The starting design is a 68-residue minibinder that sets two helices and a loop against an E2 ubiquitin-conjugating enzyme.

Target: MSSTNSTSQSALLLKRQLQDLKRSPVEGFSAGLRGDVEDIYKWEVVVLGPPDTPYEGGVFRATLDFPVDYPQRPPKMRFTSKIWHPNIDINGNVCISILHEPGDDRYGYEKPEERWLPVHTVETILLSVISMLADPNYESPANVDAAKMLRENYPAFKKKVAECVRRTQEEI

Starting design: VPSAEDGPSGRMLRRRVRDLLARKAREGTSLAETGRIFRRLMEALRFFPEAIREALRRIYREYAREHA

Structure prediction before any mutation:
């Protein structure tokens, strides 16, 4: 089948990107293969809440699920720790433009250069997630209630995030 | 060349573990239960650099000696 060679190239690229992260870690993250599978396409990520944000002190768990034709299409990133954020939906899916395919009608309002490009790596994804946590986009939220709370009742937003942070430390 | 334990991730995790242990001491949580919580946290952190993980273990060992 014609897709077999692209699948092999995707797996080799992912192995290289994982090794690169182990040699030169992105501060605030760790990444590895999920422990119950030996599948290079399924990663576990831990995201530390950035300093000087409401998320500070949090140890948030997430998964990355890569398509077989990576890097042509982006991975899907999902927080498995509960987290309250305008750009993370209620099921934990990370909804930022870098993870959106060009031509996806749901995101037709985004500029094509802001969407996924095959030049992106796991490192660039993780850096974008740090930026999202530090500077939420509440103009086009995935969680409307979180965006409204952040805009209109910041003390309540902080309280809800603080509970998420506390839970990450004890309910892993 | 700075050690990983002294970088931003290492500093954040060391502070977090100290805060966790201080809270468990205040709550009167048994050393056995606190140890179970610490082991679960270390499993979640298994892909962080070993220098960071060993620094966290040192903090726990000091706590365990003080609360034995």
């Amino acid at each position: 089948m014609s897709s077999t060679n692209s699948t092999s190239q995707s797996a080799l690229l992912l192995k290289r990107q994982l090794q690169d992260l182990k040699r030169s870690p992105v501060e605030g993250f760790s990444a590895g293969l999920r422990g119950d599978v030996e599948d290079i396409y399924k990663w576990e990520v831990v995201v530390l809440g950035p300093p000087d944000t409401p998320y500070e002190g949090g140890v948030f768990r997430a998964t990355l699920d890569f398509p077989v034709d990576y890097p042509q299409r982006p991975p899907k990133m999902r927080f498995t720790s509960k987290i309250w954020h305008p750009n993370i939906d209620i099921n934990g899916n990370v909804c930022i433009s870098i993870l959106h395919e060009p031509g996806d009608d749901r995101y037709g309002y985004e500029k094509p250069e802001e969407r996924w490009l095959p030049v992106h790596t796991v490192e660039t994804i993780l850096l974008s997630v740090i930026s999202m946590l530090a500077d939420p986009n509440y103009e086009s939220p995935a969680n409307v209630d979180a965006a409204k709370m952040l805009r209109e009742n910041y003390p309540a937003f902080k309280k809800k995030v603080a509970e998420c942070v506390r839970r990450t430390q004890e309910e892993i | 060349v700075p050690s990983a334990e002294d970088g931003p991730s290492g500093r954040m995790l060391r502070r977090r573990v100290r805060d966790l242990l201080a809270r468990k001491a205040r709550e009167g949580t048994s050393l056995a239960e606190t140890g179970r919580i610490f082991r679960r946290l270390m499993e979640a952190l298994r892909f962080f650099p070993e220098a960071i993980r060993e620094a966290l273990r040192r903090i726990y060992r000091e706590y365990a000696r003080e609360h034995a």

Binder helix 1 runs from target E27 and G28, past L48, to Q169 and E170 on a target helix. Helix 2 meets target V59 and I172, and the binder's loop, R46 to F48, lies on the target's strands. All structures and effects here come from prediction rather than measurement, and may not reflect real binding. Each variant mutates the working design, the best binder so far.

## L13M and L20N

In helix 1, L13 rests on target L48 and L20 on target E170. Predicted affinity for the double variant is much lower than for the starting design. No reliable bound structure emerges, and we cannot tell whether the flexible methionine, the polar asparagine or both are responsible.

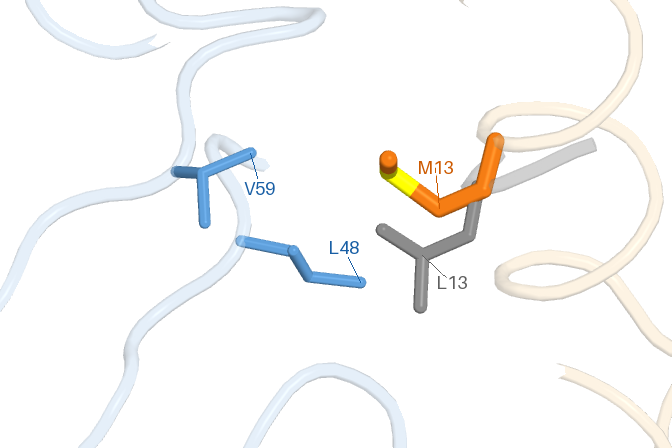
L13M near target L48 and V59, with the old side chain gray, the new one orange and target residues blue. Only one of the repeated predictions is pictured each time, with dashes for its possible hydrogen bonds; the discussion ignores those that don't recur across predictions.

## R16Y

R16, in helix 1, contacts target G57 and Q169 and hydrogen-bonds to the G57 backbone. With tyrosine, the modelled interaction benefits greatly, and R16Y enters the working design.

Y16 lies against target V59 and Q169 and bonds to the Q169 backbone. Binder R40 gains a backbone hydrogen bond with target I172, while binder R23 and K24 lose their salt bridges to E170. An uncharged side chain plausibly suits this partly nonpolar patch better than arginine.

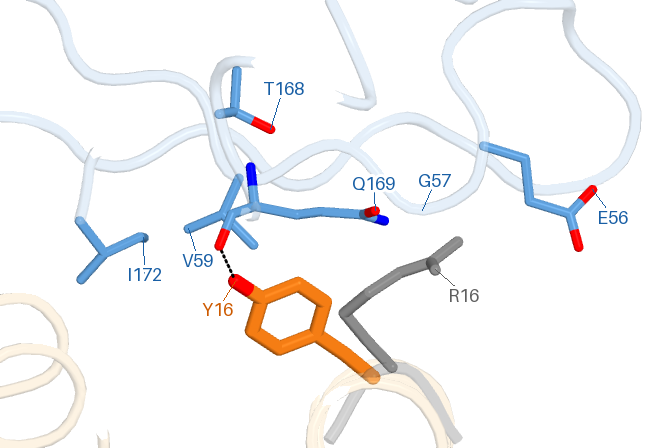
R16Y among target G57, V59 and Q169.

## R46T

Loop residue R46 forms a salt bridge with target E44. The prediction flags R46T as a large possible loss of affinity, and yields no dependable pose. Threonine is short and neutral, so the missing charge pair is a likely cause.

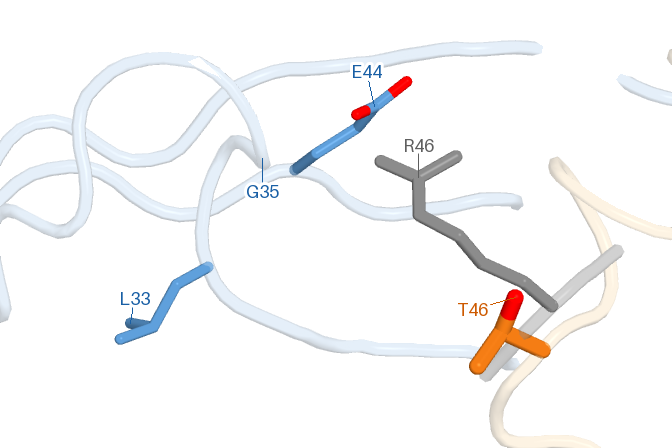
R46T beside target E44.

## S9T and F47H

S9, in helix 1, hydrogen-bonds to target E27 and the G28 backbone; F47, in the loop, covers target A31 and G32. With both mutations applied, predicted binding goes up, and both are carried forward.

T9 keeps serine's bonds. H47 keeps phenylalanine's packing and adds hydrogen bonds to target E44 and the L33 backbone. A ring that can also bond may suit this site, but neither mutation is tested alone.

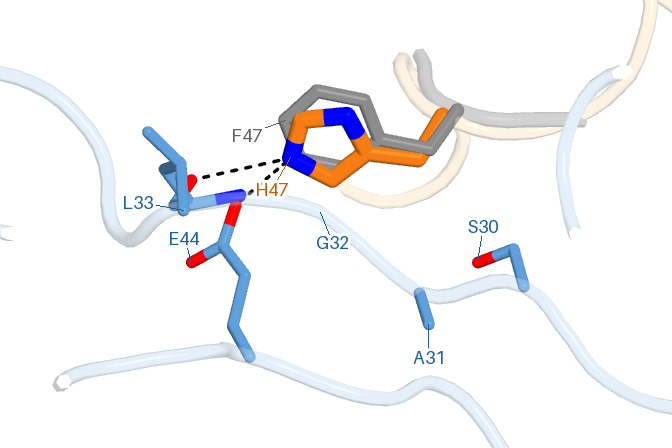
F47H with target A31, G32, L33 and E44.

## M12Q

M12, in helix 1, leans on target L48. If the binder takes on M12Q, its engagement is expected to be badly impaired. Glutamine still reaches L48 and even bonds to the target's G49 backbone. That bond probably fails to repay the cost of stripping water from an amide beside a leucine.

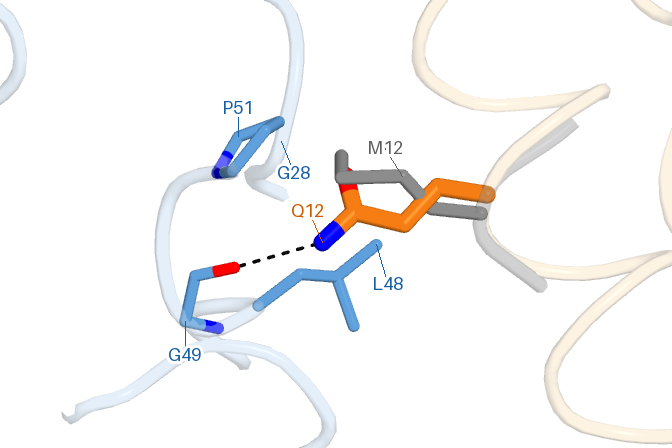
M12Q next to target L48 and G49.

## F48V

Loop residue F48 nestles among target F29, S30, V46 and L48. The computed reading of F48V is a probable large loss in affinity, with no trustworthy placement of the binder. Valine is presumably too small to span the surface the ring covers.

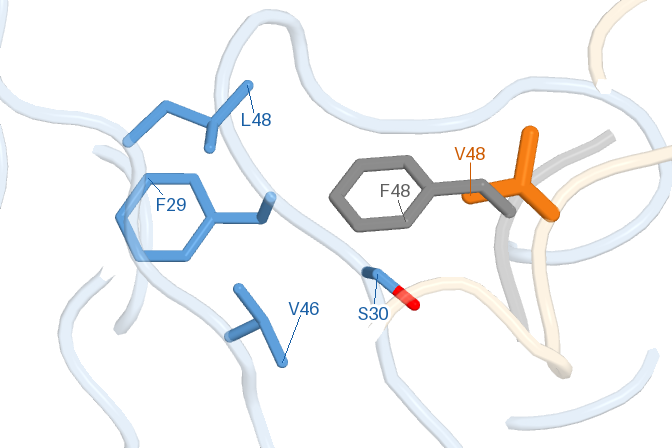
F48V amid target F29, S30, V46 and L48.

## L41E

L41, in helix 2, now contacts target I172. Variant L41E has much lower predicted affinity than the working design. Glutamate touches the same residue, so the likely problem is chemical: a charge now sits against a hydrophobic side chain.

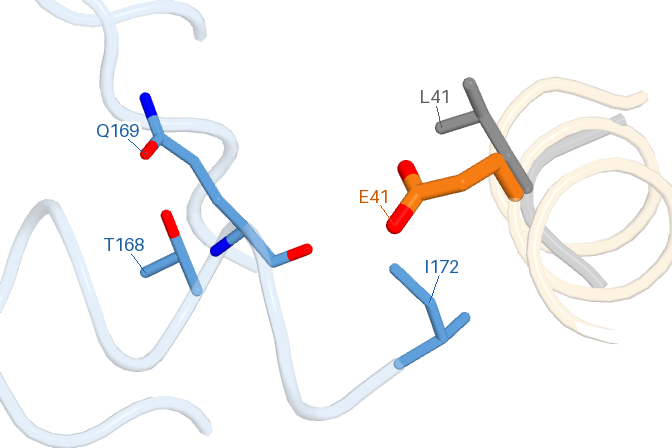
L41E near target Q169 and I172.

## L20I

At this stage L20 only grazes target Q169. The predicted interaction benefits from L20I, which joins the working design.

I20 packs against Q169, and the contacts around it shift. Binder M12 reaches target P51, binder R15 pairs with E56, and Y16 trades its packing on V59 and Q169 for a hydrogen bond to the G49 backbone. Binder R40 loses its bond to I172. The gain may reflect this reseating as much as the isoleucine's own contact.

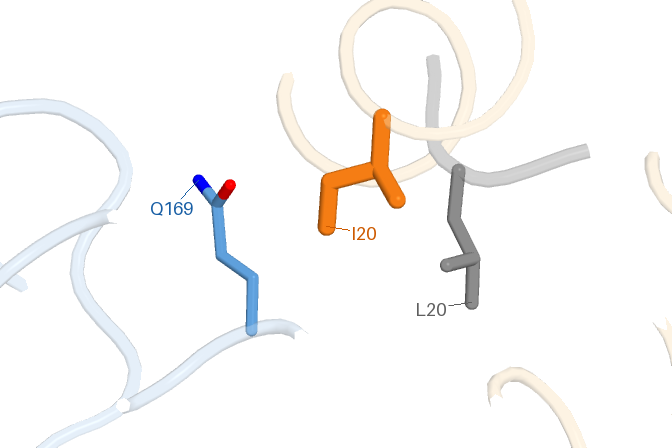
L20I against target Q169.

## Y16T

Y16 now lies on target E56 and G57 and bonds to the G49 backbone. Y16T is predicted to leave affinity about the same, and tyrosine stays. Threonine merely brushes target G57, V59 and Q169, which suggests the ring and its hydrogen bond are dispensable in this setting.

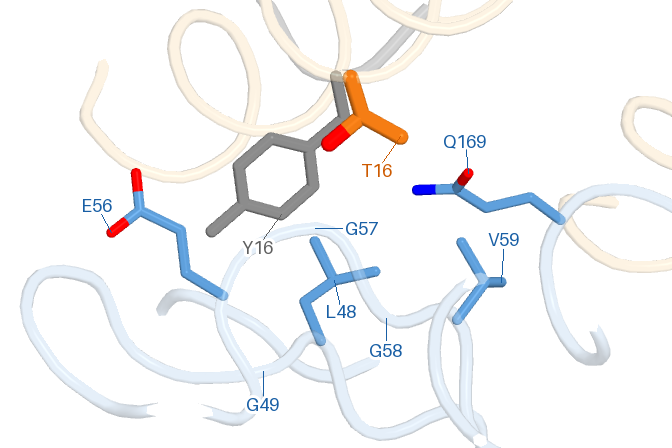
Y16T near target G49, G57, V59 and Q169.

## Y16I

Isoleucine next replaces the same tyrosine, with its contacts to target G49, E56 and G57. Modelled binding stays flat, and the working design is unchanged.

I16 packs against target G57 and V59. Binder M12 loses P51, but binder E27 no longer sits near the like charge of target E170. Perhaps the earlier gain at position 16 came mainly from removing arginine.

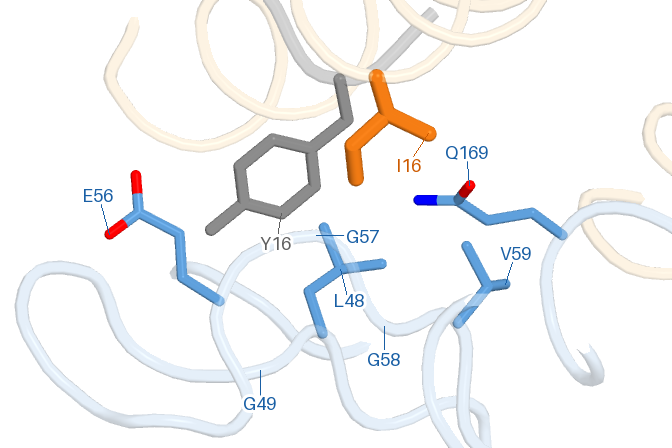
Y16I beside target G57 and V59.

## T9K

T9 hydrogen-bonds to the backbone of target G28. With T9K, engagement is expected to be severely impaired, and no credible complex forms in the prediction. Lysine lacks the hydroxyl and is probably too long for so close an approach to the target backbone.

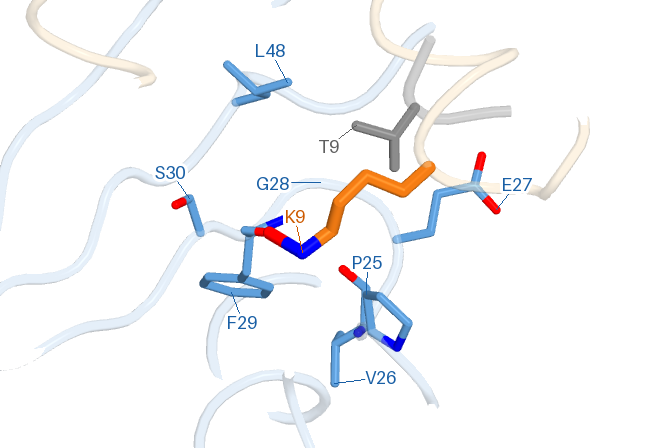
T9K by target E27, G28 and F29.

## L13Y and H47V

L13 touches target L48, while H47 covers target A31, G32 and E44 and bonds to E44. The prediction for this pair is probably a large loss in affinity, without a reliable pose. Tyrosine may crowd helix 1, and valine cannot make histidine's hydrogen bond; either could be responsible.

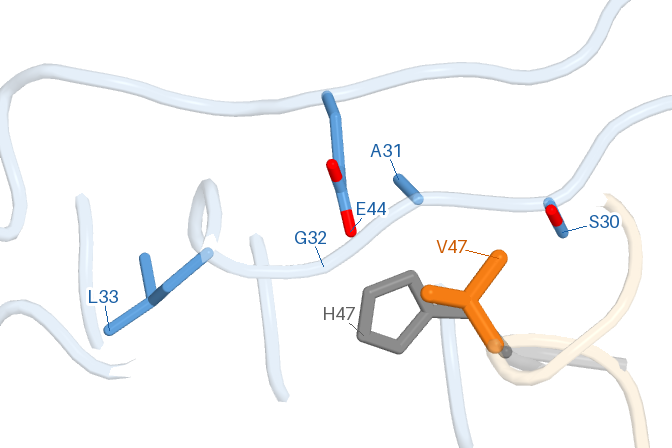
H47V near target A31, G32 and E44, with the variant laid onto the earlier design's pose.

## R46H and F48L

R46 holds the salt bridge to target E44, and F48 lies among target F29, S30, V46 and L48. This variant's predicted affinity is lower.

H46 keeps a hydrogen bond to E44, the new leucine contacts only target S30, and binder H47 regains its bond to the L33 backbone. Both the weaker charge pairing and the reduced packing could contribute.

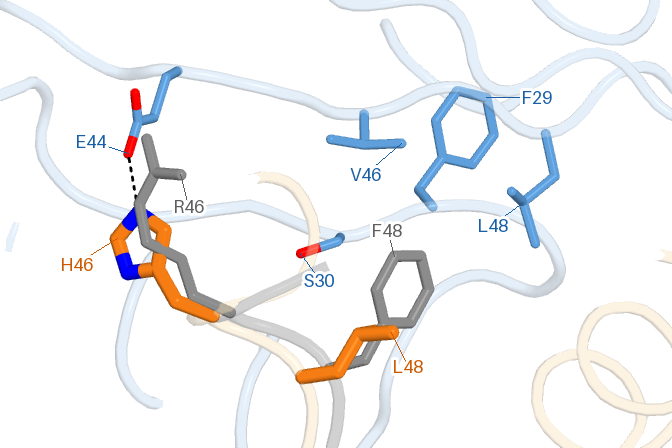
R46H and F48L with target F29, S30, E44, V46 and L48.

## R40S and L45M

Both residues sit in helix 2, R40 skimming target E170 and I172, and L45 skimming V46 and V59. The computed interaction is essentially unaffected, and neither mutation is kept. S40 rests on I172 and M45 makes only light contact with V59, so these positions appear peripheral.

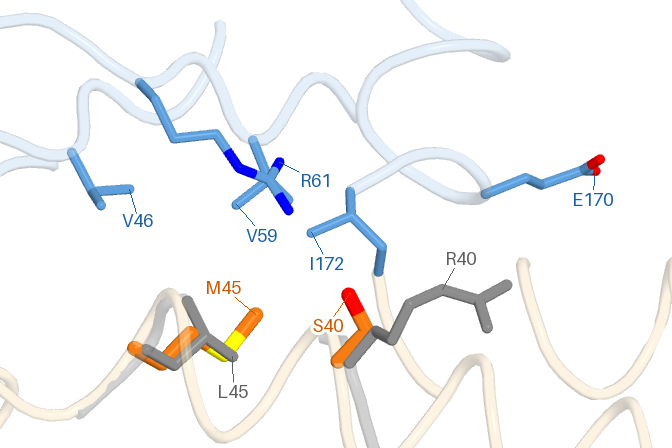
R40S and L45M near target V46, V59, E170 and I172.

## P8L and Y16T

P8, in helix 1, touches target E27; Y16 contacts target G49, E56 and G57. The pair is flagged as a possible neutral change in predicted affinity and is not adopted. L8 still meets E27, and T16 rests on G57 and Q169. Since Y16T alone is neutral, position 8 seems to tolerate leucine.

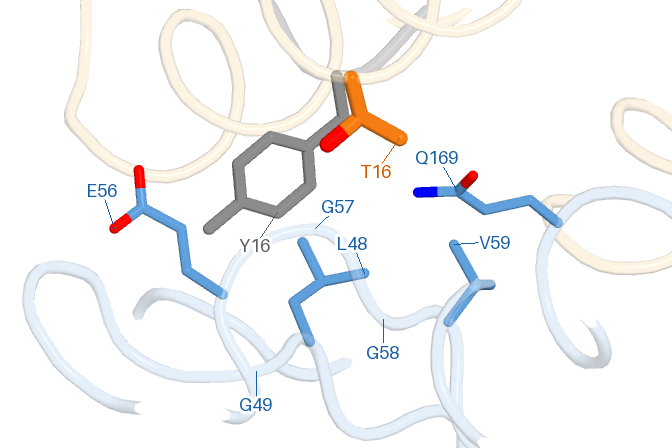
Y16T with target G57 and Q169.

## P8E and Y16R

The same two residues, P8 on target E27 and Y16 by G49, E56 and G57, now become charged. Predicted binding goes down sharply.

E8 sits against target E27, where like charges may repel. R16 packs only against G57, and binder R15 loses its salt bridge to E56. The result agrees with arginine being a poor fit at 16, though the two effects cannot be separated.

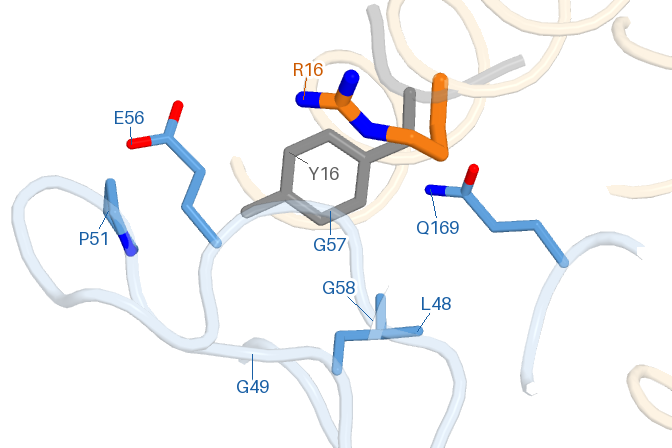
Y16R near target G49, E56 and G57.

## L13F

L13, resting on target L48, now changes alone. Engagement is expected to be strongly impaired. F13 touches both L48 and V59, and binder H47 gains a bond to the target's L33 backbone, so the contacts do not explain the loss. All three variants at 13 fare badly, hinting at a need for leucine's shape.

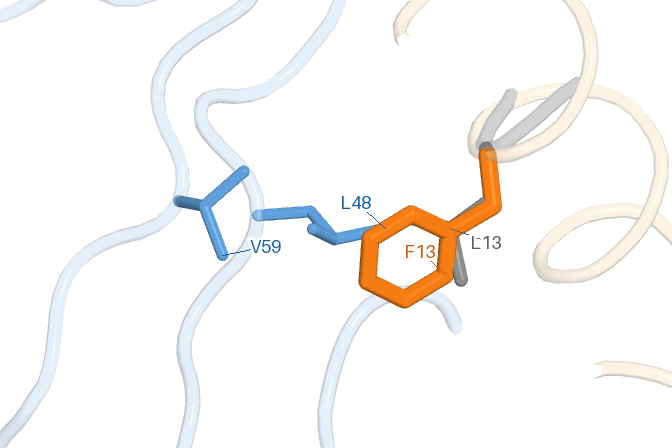
L13F with target L48 and V59.

## F48Y

F48Y adds a hydroxyl to the ring lying among target F29, S30, V46 and L48. The computed verdict is a probable large loss in affinity, with no convincing pose. The site may have neither room nor a partner for the hydroxyl; together with the smaller replacements, this suggests a close fit to phenylalanine.

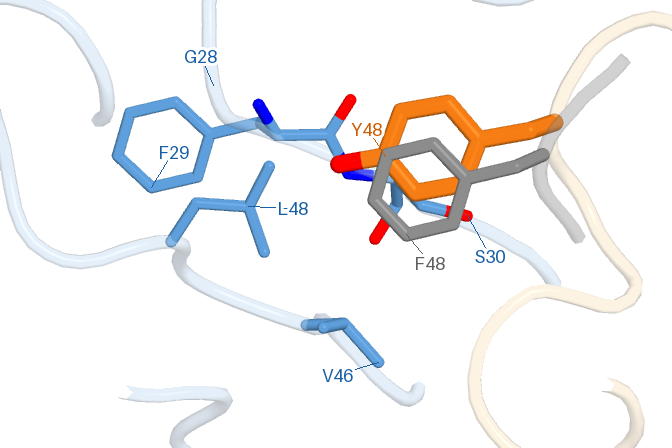
F48Y amid target F29, S30, V46 and L48.

## L41F and H47Y

L41 now contacts target V59, and H47 covers target A31, G32 and E44, bonding to E44. Predicted affinity is lower than the working design's.

F41 adds contact with target Q169. Y47 keeps the packing but bonds to the L33 backbone instead of E44, and binder M12 loses target L48. The larger rings may displace the binder, though neither can be singled out.

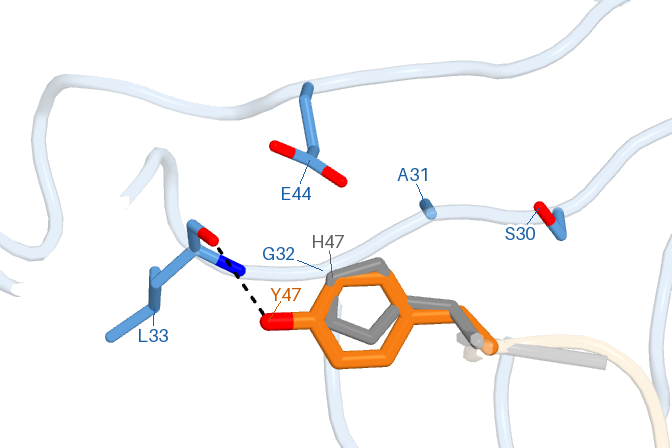
H47Y with target A31, G32, L33 and E44.

## What the target wants

The best design overall carries S9T, R16Y, L20I and F47H, and is predicted to bind far better than the start, with a confidently modelled interface.

Final design: VPSAEDGPTGRMLRRYVRDILARKAREGTSLAETGRIFRRLMEALRHFPEAIREALRRIYREYAREHA

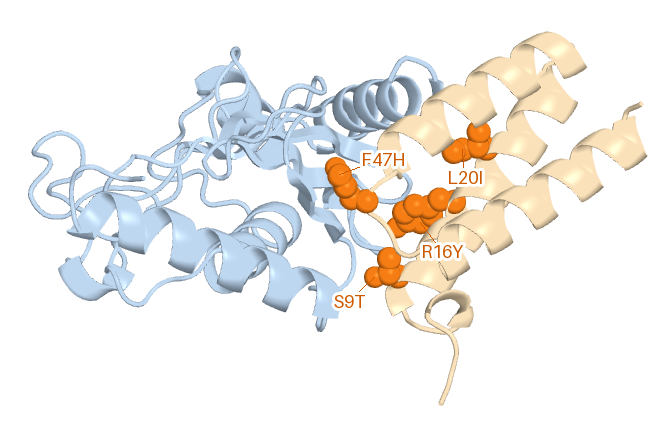
The final complex, with the target pale blue, the binder pale orange and side chains that differ from the start as orange spheres.

The predictions favor a hydrophobic center around target L48 and V59, supplied by binder M12, L13, L41 and F48. Fit appears to matter as much as greasiness: keep leucine at 13 and phenylalanine at 48, and avoid glutamine at 12 or glutamate at 41.

Around this center, they favor a small hydroxyl side chain at 9 for the target's G28 backbone, and arginine at 46 for target E44, with histidine at 47 bonding alongside. Position 16 does best uncharged, with tyrosine, threonine and isoleucine about equal, and isoleucine at 20 suits target Q169. At the rim, binder R15, R23, K24 and E27 pair with target E56, E170 and R166, although none is mutated here.

Positions 40 and 45 look tolerant, as does 8 toward leucine. Avoid lysine at 9, arginine at 16 and, less certainly, an acid at 8 facing target E27.